# Designing a minibinder against Orbiliaceae profilin

Target, profilin from Orbiliaceae: MSWQSYVDTSLLSSHKIDKAAIFSADGESVWATTPGFNITPETVKFFAANYDSLDSFFSKSTNIGEAKYVCIAQEPAGDGAYLRHGKMGVVIIKTKQALIIAHHPDTVERYDATKVTVALATYLTSVGY

Starting binder, 64 residues: MSEKEKLFEKRMKLLAKAFPEIEKDDNYEDAVKAAAEYQGEYFPGVTPEEFRKALEEEMRKLRQ

A model of the two together, with the target as the first chain:
């Protein structure tokens, strides 16, 4: 399955995620994205570089598109971050080789979005990524 | 003080730096409510009311 197929089939087809991208774990290379998911390279590199402690996530806002998001939760498994803008959110999970960034619209609850994103991260980990 | 209590205090100080950056946004209150609701998943025993009160106190301290 191509990297774009993971975005399209595992994330977008769930109808819980409306925009997503997958980068190399260091945030240097885009492997797949949804057209119009406007995340700057600087923001992706920030996520990759600061993922292990999350202190920098919690202490500042992050611009994604034209909205400011604040990190308000660590994923229950302790291996991801959740950023919030109103009722919209972004799930960020870094595996050994990949960085998954998944956005949910204001009609979707956090749990539904985190569940599908964690499932993809778990699968990628199980096959060596 | 327990390690969990230390982590909670640290987390509140960090969030108190971030939340003022969205304070004027129409979505500020939704973000505070979501944060208060979800933090129990990581800090069991802290109620949403206690979380909000702690966050507001740390934000007030930074405005000194």
């Amino acid at each position: 399955m191509s990297w774009q197929s993971y975005v399209d089939t595992s994330l977008l087809s769930s109808h819980k995620i409306d925009k997503a991208a997958i980068f190399s774990a260091d945030g240097e290379s885009v492997w797949a994205t949804t057209p119009g998911f406007n995340i700057t390279p600087e923001t992706v590199k920030f996520f990759a570089a600061n993922y292990d402690s999350l202190d920098s996530f919690f202490s500042k806002s992050t611009n994604i598109g034209e909205a400011k998001y604040v990190c308000i939760a660590q994923e229950p498994a302790g291996d991801g971050a959740y950023l919030r803008h109103g009722k919209m959110g972004v799930v960020i999970i870094k595996t050994k080789q990949a960085l998954i960034i998944a956005h949910h619209p204001d009609t979707v609850e956090r749990y539904d979005a985190t569940k599908v994103t964690v499932a993809l991260a778990t699968y990628l980990t199980s096959v060596g990524y | 003080m327990s390690e969990k209590e230390k982590l909670f205090e640290k987390r509140m100080k960090l969030l108190a730096k971030a939340f003022p950056e969205i304070e004027k946004d129409d979505n500020y209150e939704d973000a505070v409510k979501a944060a208060a609701e979800y933090q129990g998943e990581y800090f069991p025993g802290v109620t949403p009311e206690e979380f909000r009160k702690a966050l507001e106190e740390e934000m007030r301290k930074l405005r000194q």

The site spans the target's helical residues D55, F58, S59, R110 and Y111, a strand surface including V70, I72 and R84, and loops carrying K60, S61, G86 and K87. Binder helix 1 lies along D55 to S61 and reaches V70, while helix 2 crosses I72, R84 and G86. Residues named here with numbers up to 42 are the binder's, and higher ones are the target's.

All structures and binding outcomes are computed predictions, not measurements. Each step changes the incumbent, the best design so far, and is compared with it.

## A18G, D30E and A31N

A18G, D30E and A31N: a predicted worse binder. In helix 1, A18 rests on target S59 and K60, whereas glycine only grazes the site. E30 keeps the old contacts, and N31 adds a hydrogen bond to the G86 backbone. Losing the methyl group, and with it some helix stability, may outweigh that bond. The starting design stays.

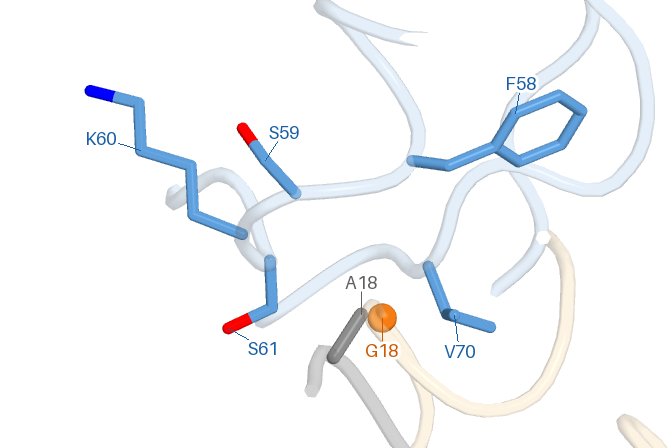
A18G beside target F58, S59, K60, S61 and V70, with the old side chain gray, the new one orange and target residues blue. In every panel, a dashed line is a polar contact in that particular model; the text counts only contacts that most of the models share.

## L15M and G40S

Flag on L15M and G40S: a predicted affinity gain. M15 in helix 1 lies against target F58, as leucine did. Position 40 in helix 2 has no steady contact either way, and E41 loses its salt bridge to R110. The contacts do not explain the gain. Both changes carry forward.

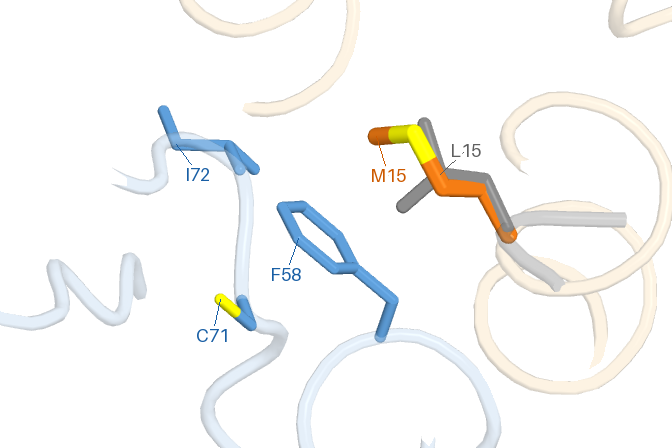
L15M with target F58, C71 and I72.

## R11L and A18Q

Carrying R11L and A18Q, the binder is predicted to attach much less firmly. L11 still meets target F58 but cannot make arginine's hydrogen bond to Q74. Q18 reaches V70 and bonds to the C71 backbone, while L14 loses S59. The longer side chain may unsettle helix 1. Neither change is kept.

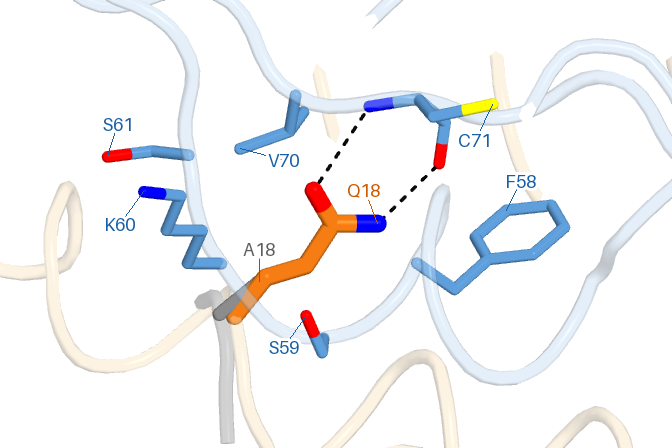
A18Q among target F58, K60, V70 and C71.

## A31N and Q39G

A31N and Q39G: a better binder, by prediction. In helix 2, A31 hardly reaches the target, while asparagine contacts V70 and hydrogen-bonds to the G86 backbone. G39 gives up glutamine's bond to the I72 backbone, and M15 gains contact with I72. The new anchor and the freed space may both help. This becomes the incumbent.

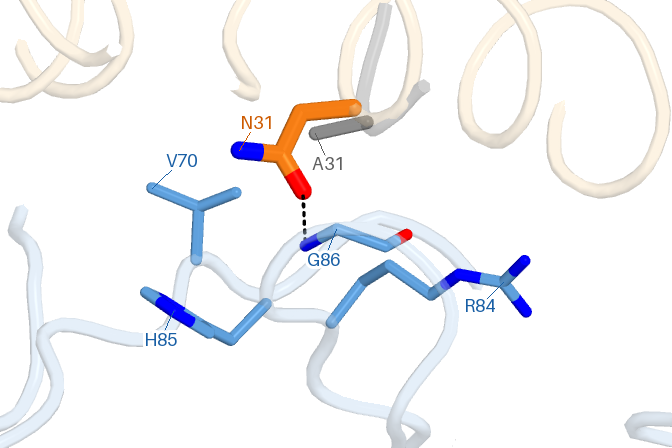
A31N with target V70, R84, H85 and G86.

## I22E and K24E

Flag on I22E and K24E: a predicted affinity loss. I22 in helix 1 covers target K68 and V70, but glutamate makes no lasting contact, and E21 loses its hydrogen bonds to S61. Loop position 24 stays clear of the target. A charge probably suits the greasy V70 surface poorly. The incumbent stands.

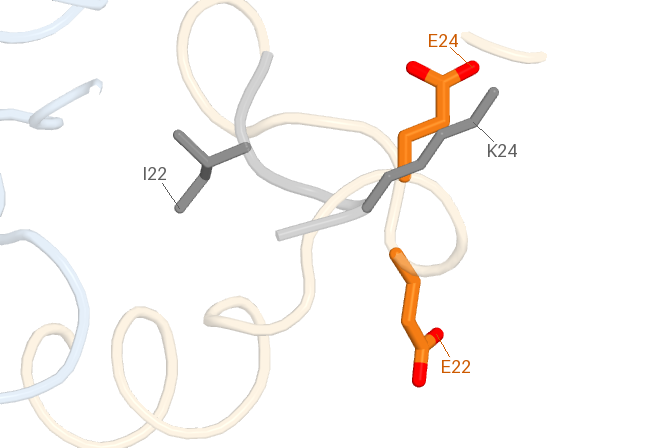
I22E and K24E, with the old binder laid onto the new pose and no target residue near enough to draw.

## M15F and E41V

Carrying M15F and E41V, the binder is expected to attach far less firmly. It has no reliable placement, so its contacts cannot be read. A rigid ring may not fit where M15 meets target F58 and I72, and valine cannot replace E41's hydrogen bond to Y111. Both are dropped.

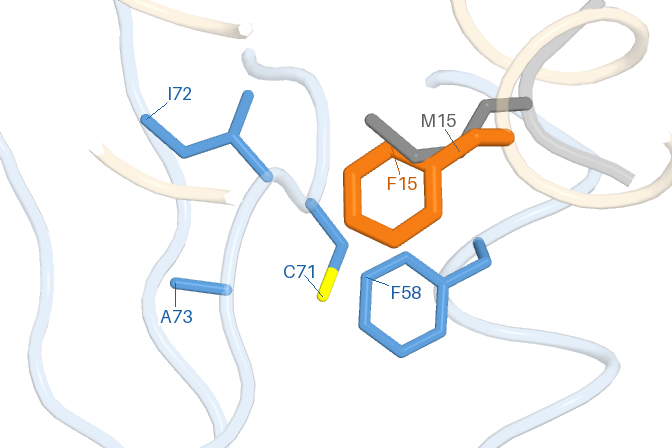
M15F laid onto the earlier design's pose, near target F58, C71, I72 and A73.

## A18H, N27S and A35I

A18H, N27S and A35I: a much worse binder in the model. Again no dependable pose emerges. The changes enlarge two alanines that sit against target S59, K60 and I72, and shorten helix 2's hydrogen-bond partner for H85. Crowding is a plausible cause. None is kept.

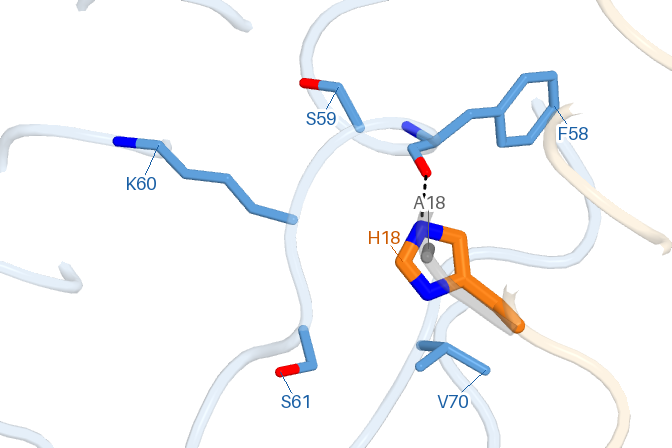
A18H near target F58, S59, K60, S61 and V70.

## A18F and A34P

Flag on A18F and A34P: a large predicted affinity loss. F18 touches the same target residues as alanine, and P34 still meets R84, but K10 loses its salt bridge to D55 and M15 leaves I72. The ring may displace helix 1, and proline may distort helix 2. The incumbent stays.

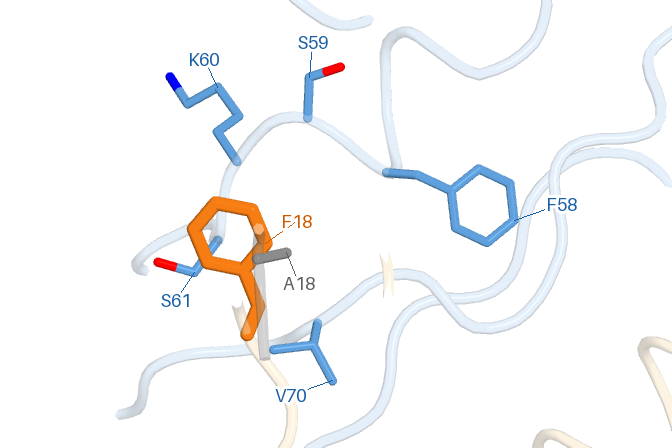
A18F near target S59, K60 and S61.

## L14F and Y42W

Carrying L14F and Y42W, the binder should attach far less firmly, the model predicts. F14 keeps leucine's contacts with target D55, F58 and S59. W42 trades tyrosine's hydrogen bond to Q74 for contact with A73 and E75. R11 replaces K10 on D55, and M15 leaves I72, suggesting that the added bulk reseats the binder. Both are discarded.

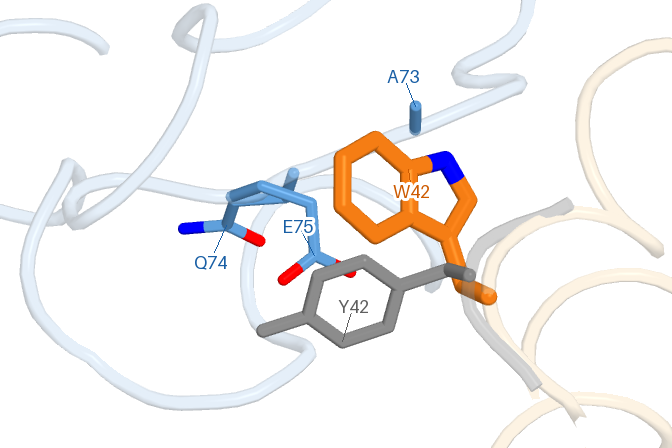
Y42W with target A73, Q74 and E75.

## F19Y, E21I and A35M

F19Y, E21I and A35M: a far worse predicted binder. The pose shifts. F19 in helix 1 covers target V70 and I72, but tyrosine loses both, perhaps because its hydroxyl resists burial. I21 cannot make glutamate's side-chain hydrogen bonds to S61, and M35 extends to F58. None carries forward.

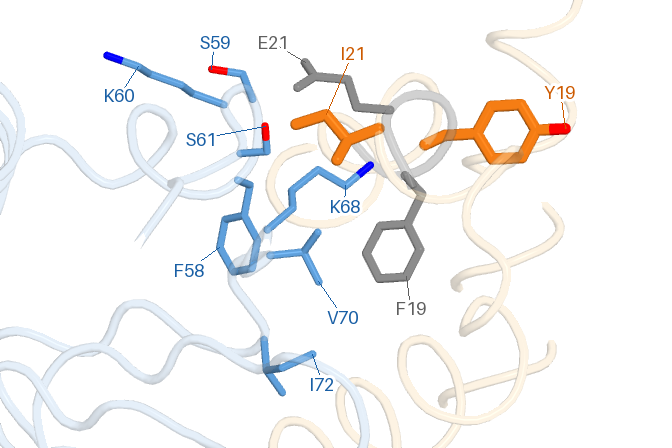
E21I and F19Y with target S61, K68, V70 and I72.

## A18L and N27L

Flag on A18L and N27L: a steep drop in predicted affinity. L18 spreads over target F58, K60, S61 and V70, while K10, R11 and L14 each lose a contact, as though helix 1 is nudged aside. L27 touches H85 without asparagine's hydrogen bond. The incumbent remains.

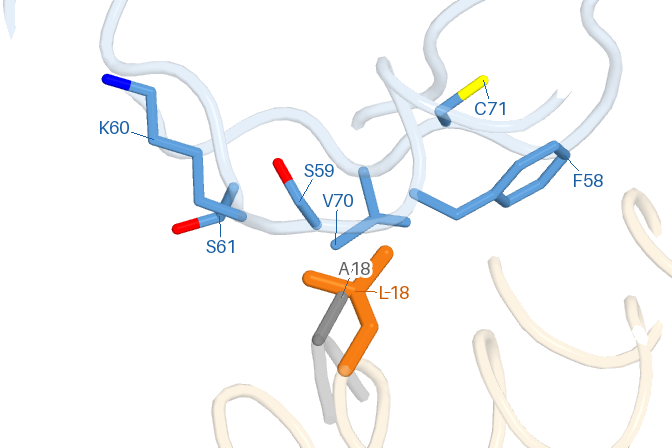
A18L among target F58, K60, S61 and V70.

## M15L, A18R and Y38S

Carrying M15L, A18R and Y38S, the binder is modelled as attaching much less firmly. L15 keeps methionine's contacts. R18 bonds to the target's S59 backbone, but F19 loses V70. In helix 2, Y38 lies against Y82, R110 and Y111, a patch that serine is too short to cover. All three are dropped.

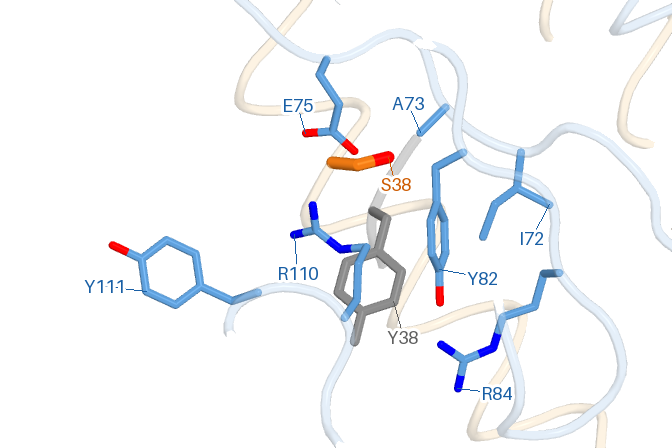
Y38S with target Y82, R84, R110 and Y111.

## N27A, D30E and Y42E

N27A, D30E and Y42E: a predicted better binder. E30, one carbon longer than aspartate, forms a salt bridge with target R84, and Y38 gains a hydrogen bond to R84 and contact with I72. These gains plausibly outweigh the hydrogen bonds that A27 and E42 give up with H85 and Q74. All three join the incumbent.

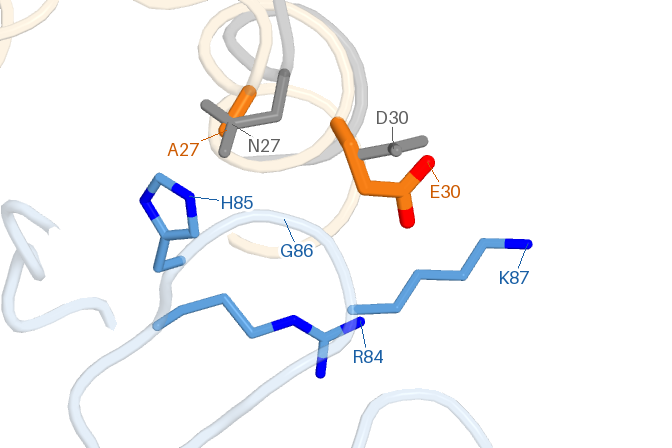
D30E and N27A with target R84, H85, G86 and K87.

## M15I, A18W and E42Y

Flag on M15I, A18W and E42Y: a large computed affinity loss. I15 keeps target F58 but loses I72, and Y42 regains contact with Q74. W18 touches more than alanine does, yet L14, K17 and F19 each lose a partner, which again suggests crowding. The incumbent holds.

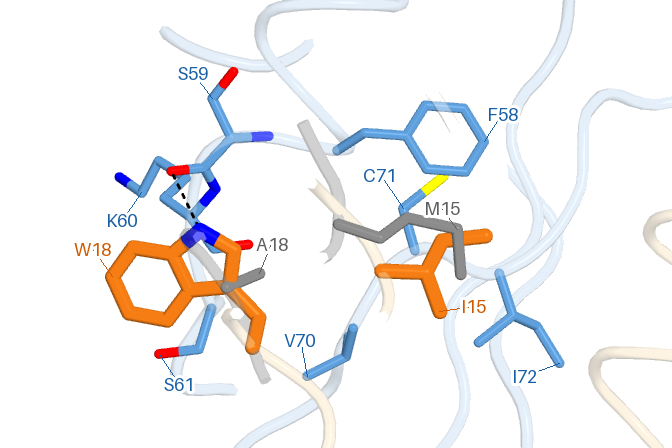
A18W and M15I with target F58, S59, K60, V70 and I72.

## R11Y and I22N

Carrying R11Y and I22N, the binder is predicted to hold on far less firmly. Y11 only brushes target F58, and N22 scarcely reaches K68 and V70. F19 loses I72, and E30 loses its salt bridge. Helix 1 seems to loosen at both ends of its contact. Neither is kept.

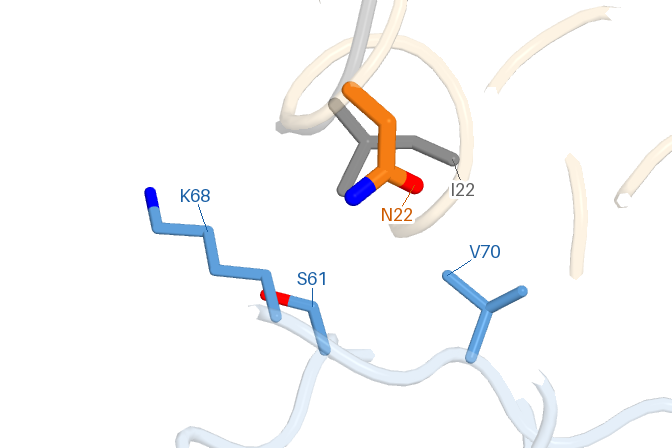
I22N near target S61, K68 and V70.

## M15L and E30Q

M15L and E30Q: about the same predicted binding. L15 loses target I72, and neutral Q30 loses the R84 salt bridge while staying on G86 and K87. N31 gains a bond to the R84 backbone, which may compensate, or the lost contacts may matter little. The incumbent stays.

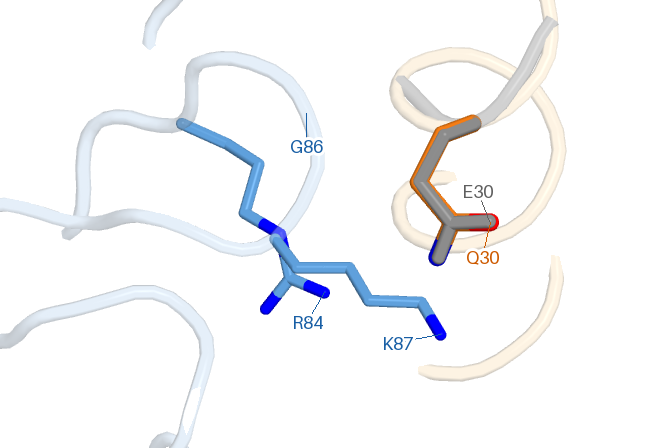
E30Q with target R84, G86 and K87.

## K10R and R11H

Flag on K10R and R11H: a predicted affinity loss. R10 preserves the salt bridge to target D55, and H11 still meets F58. Elsewhere, L14 loses F58 and Y38 loses its bond to R84, so small shifts in seating may be responsible. Both are discarded.

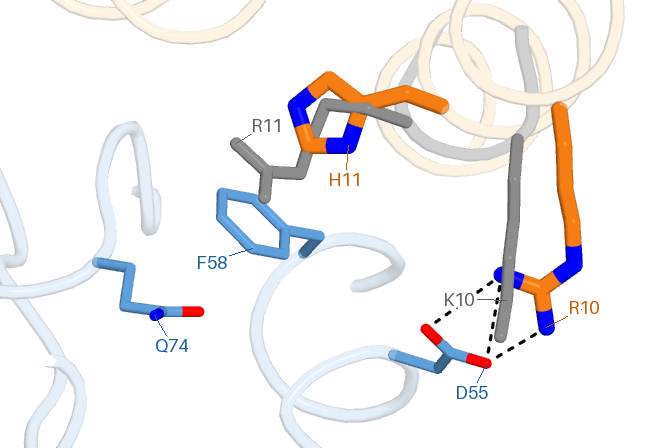
R11H and K10R with target D55, F58 and Q74.

## The final design

The best design carries L15M, N27A, D30E, A31N, Q39G, G40S and Y42E. It is predicted to bind far better than the start, with a confidently modelled interface.

Final binder: MSEKEKLFEKRMKLMAKAFPEIEKDDAYEENVKAAAEYGSEEFPGVTPEEFRKALEEEMRKLRQ

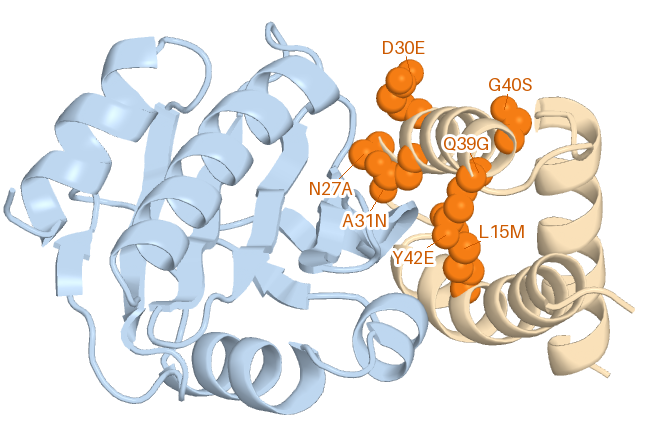
The whole final complex, with the target pale blue, the binder pale orange and side chains that differ from the start as orange spheres.

## What the target wants

Changes always come in groups here, so preferences at single positions are inferences.

On helix 1, the predictions favor nonpolar L14, M15, F19 and I22 over the target's F58, V70 and I72, with leucine also tolerable at 15. Around them, K10 pairs with D55, R11 lies on F58 and E21 hydrogen-bonds to S61. Alanine is favored at 18, where every variant with a smaller or larger residue fares worse.

On helix 2, they favor alanines at 34 and 35, N31 bonding to the G86 backbone, and Y38 spanning I72, Y82, R110 and Y111, with E41 bonding to Y111. E30 reaches R84, though a variant with glutamine does about as well. The hydrogen bonds from 27, 39 and 42 appear dispensable.

The predictions disfavor added bulk at 14, 15, 18 and 35, polar replacements at 19 and 22, replacing R11, shrinking Y38, and proline within helix 2. Extra contacts from one larger side chain often come with losses among its neighbors.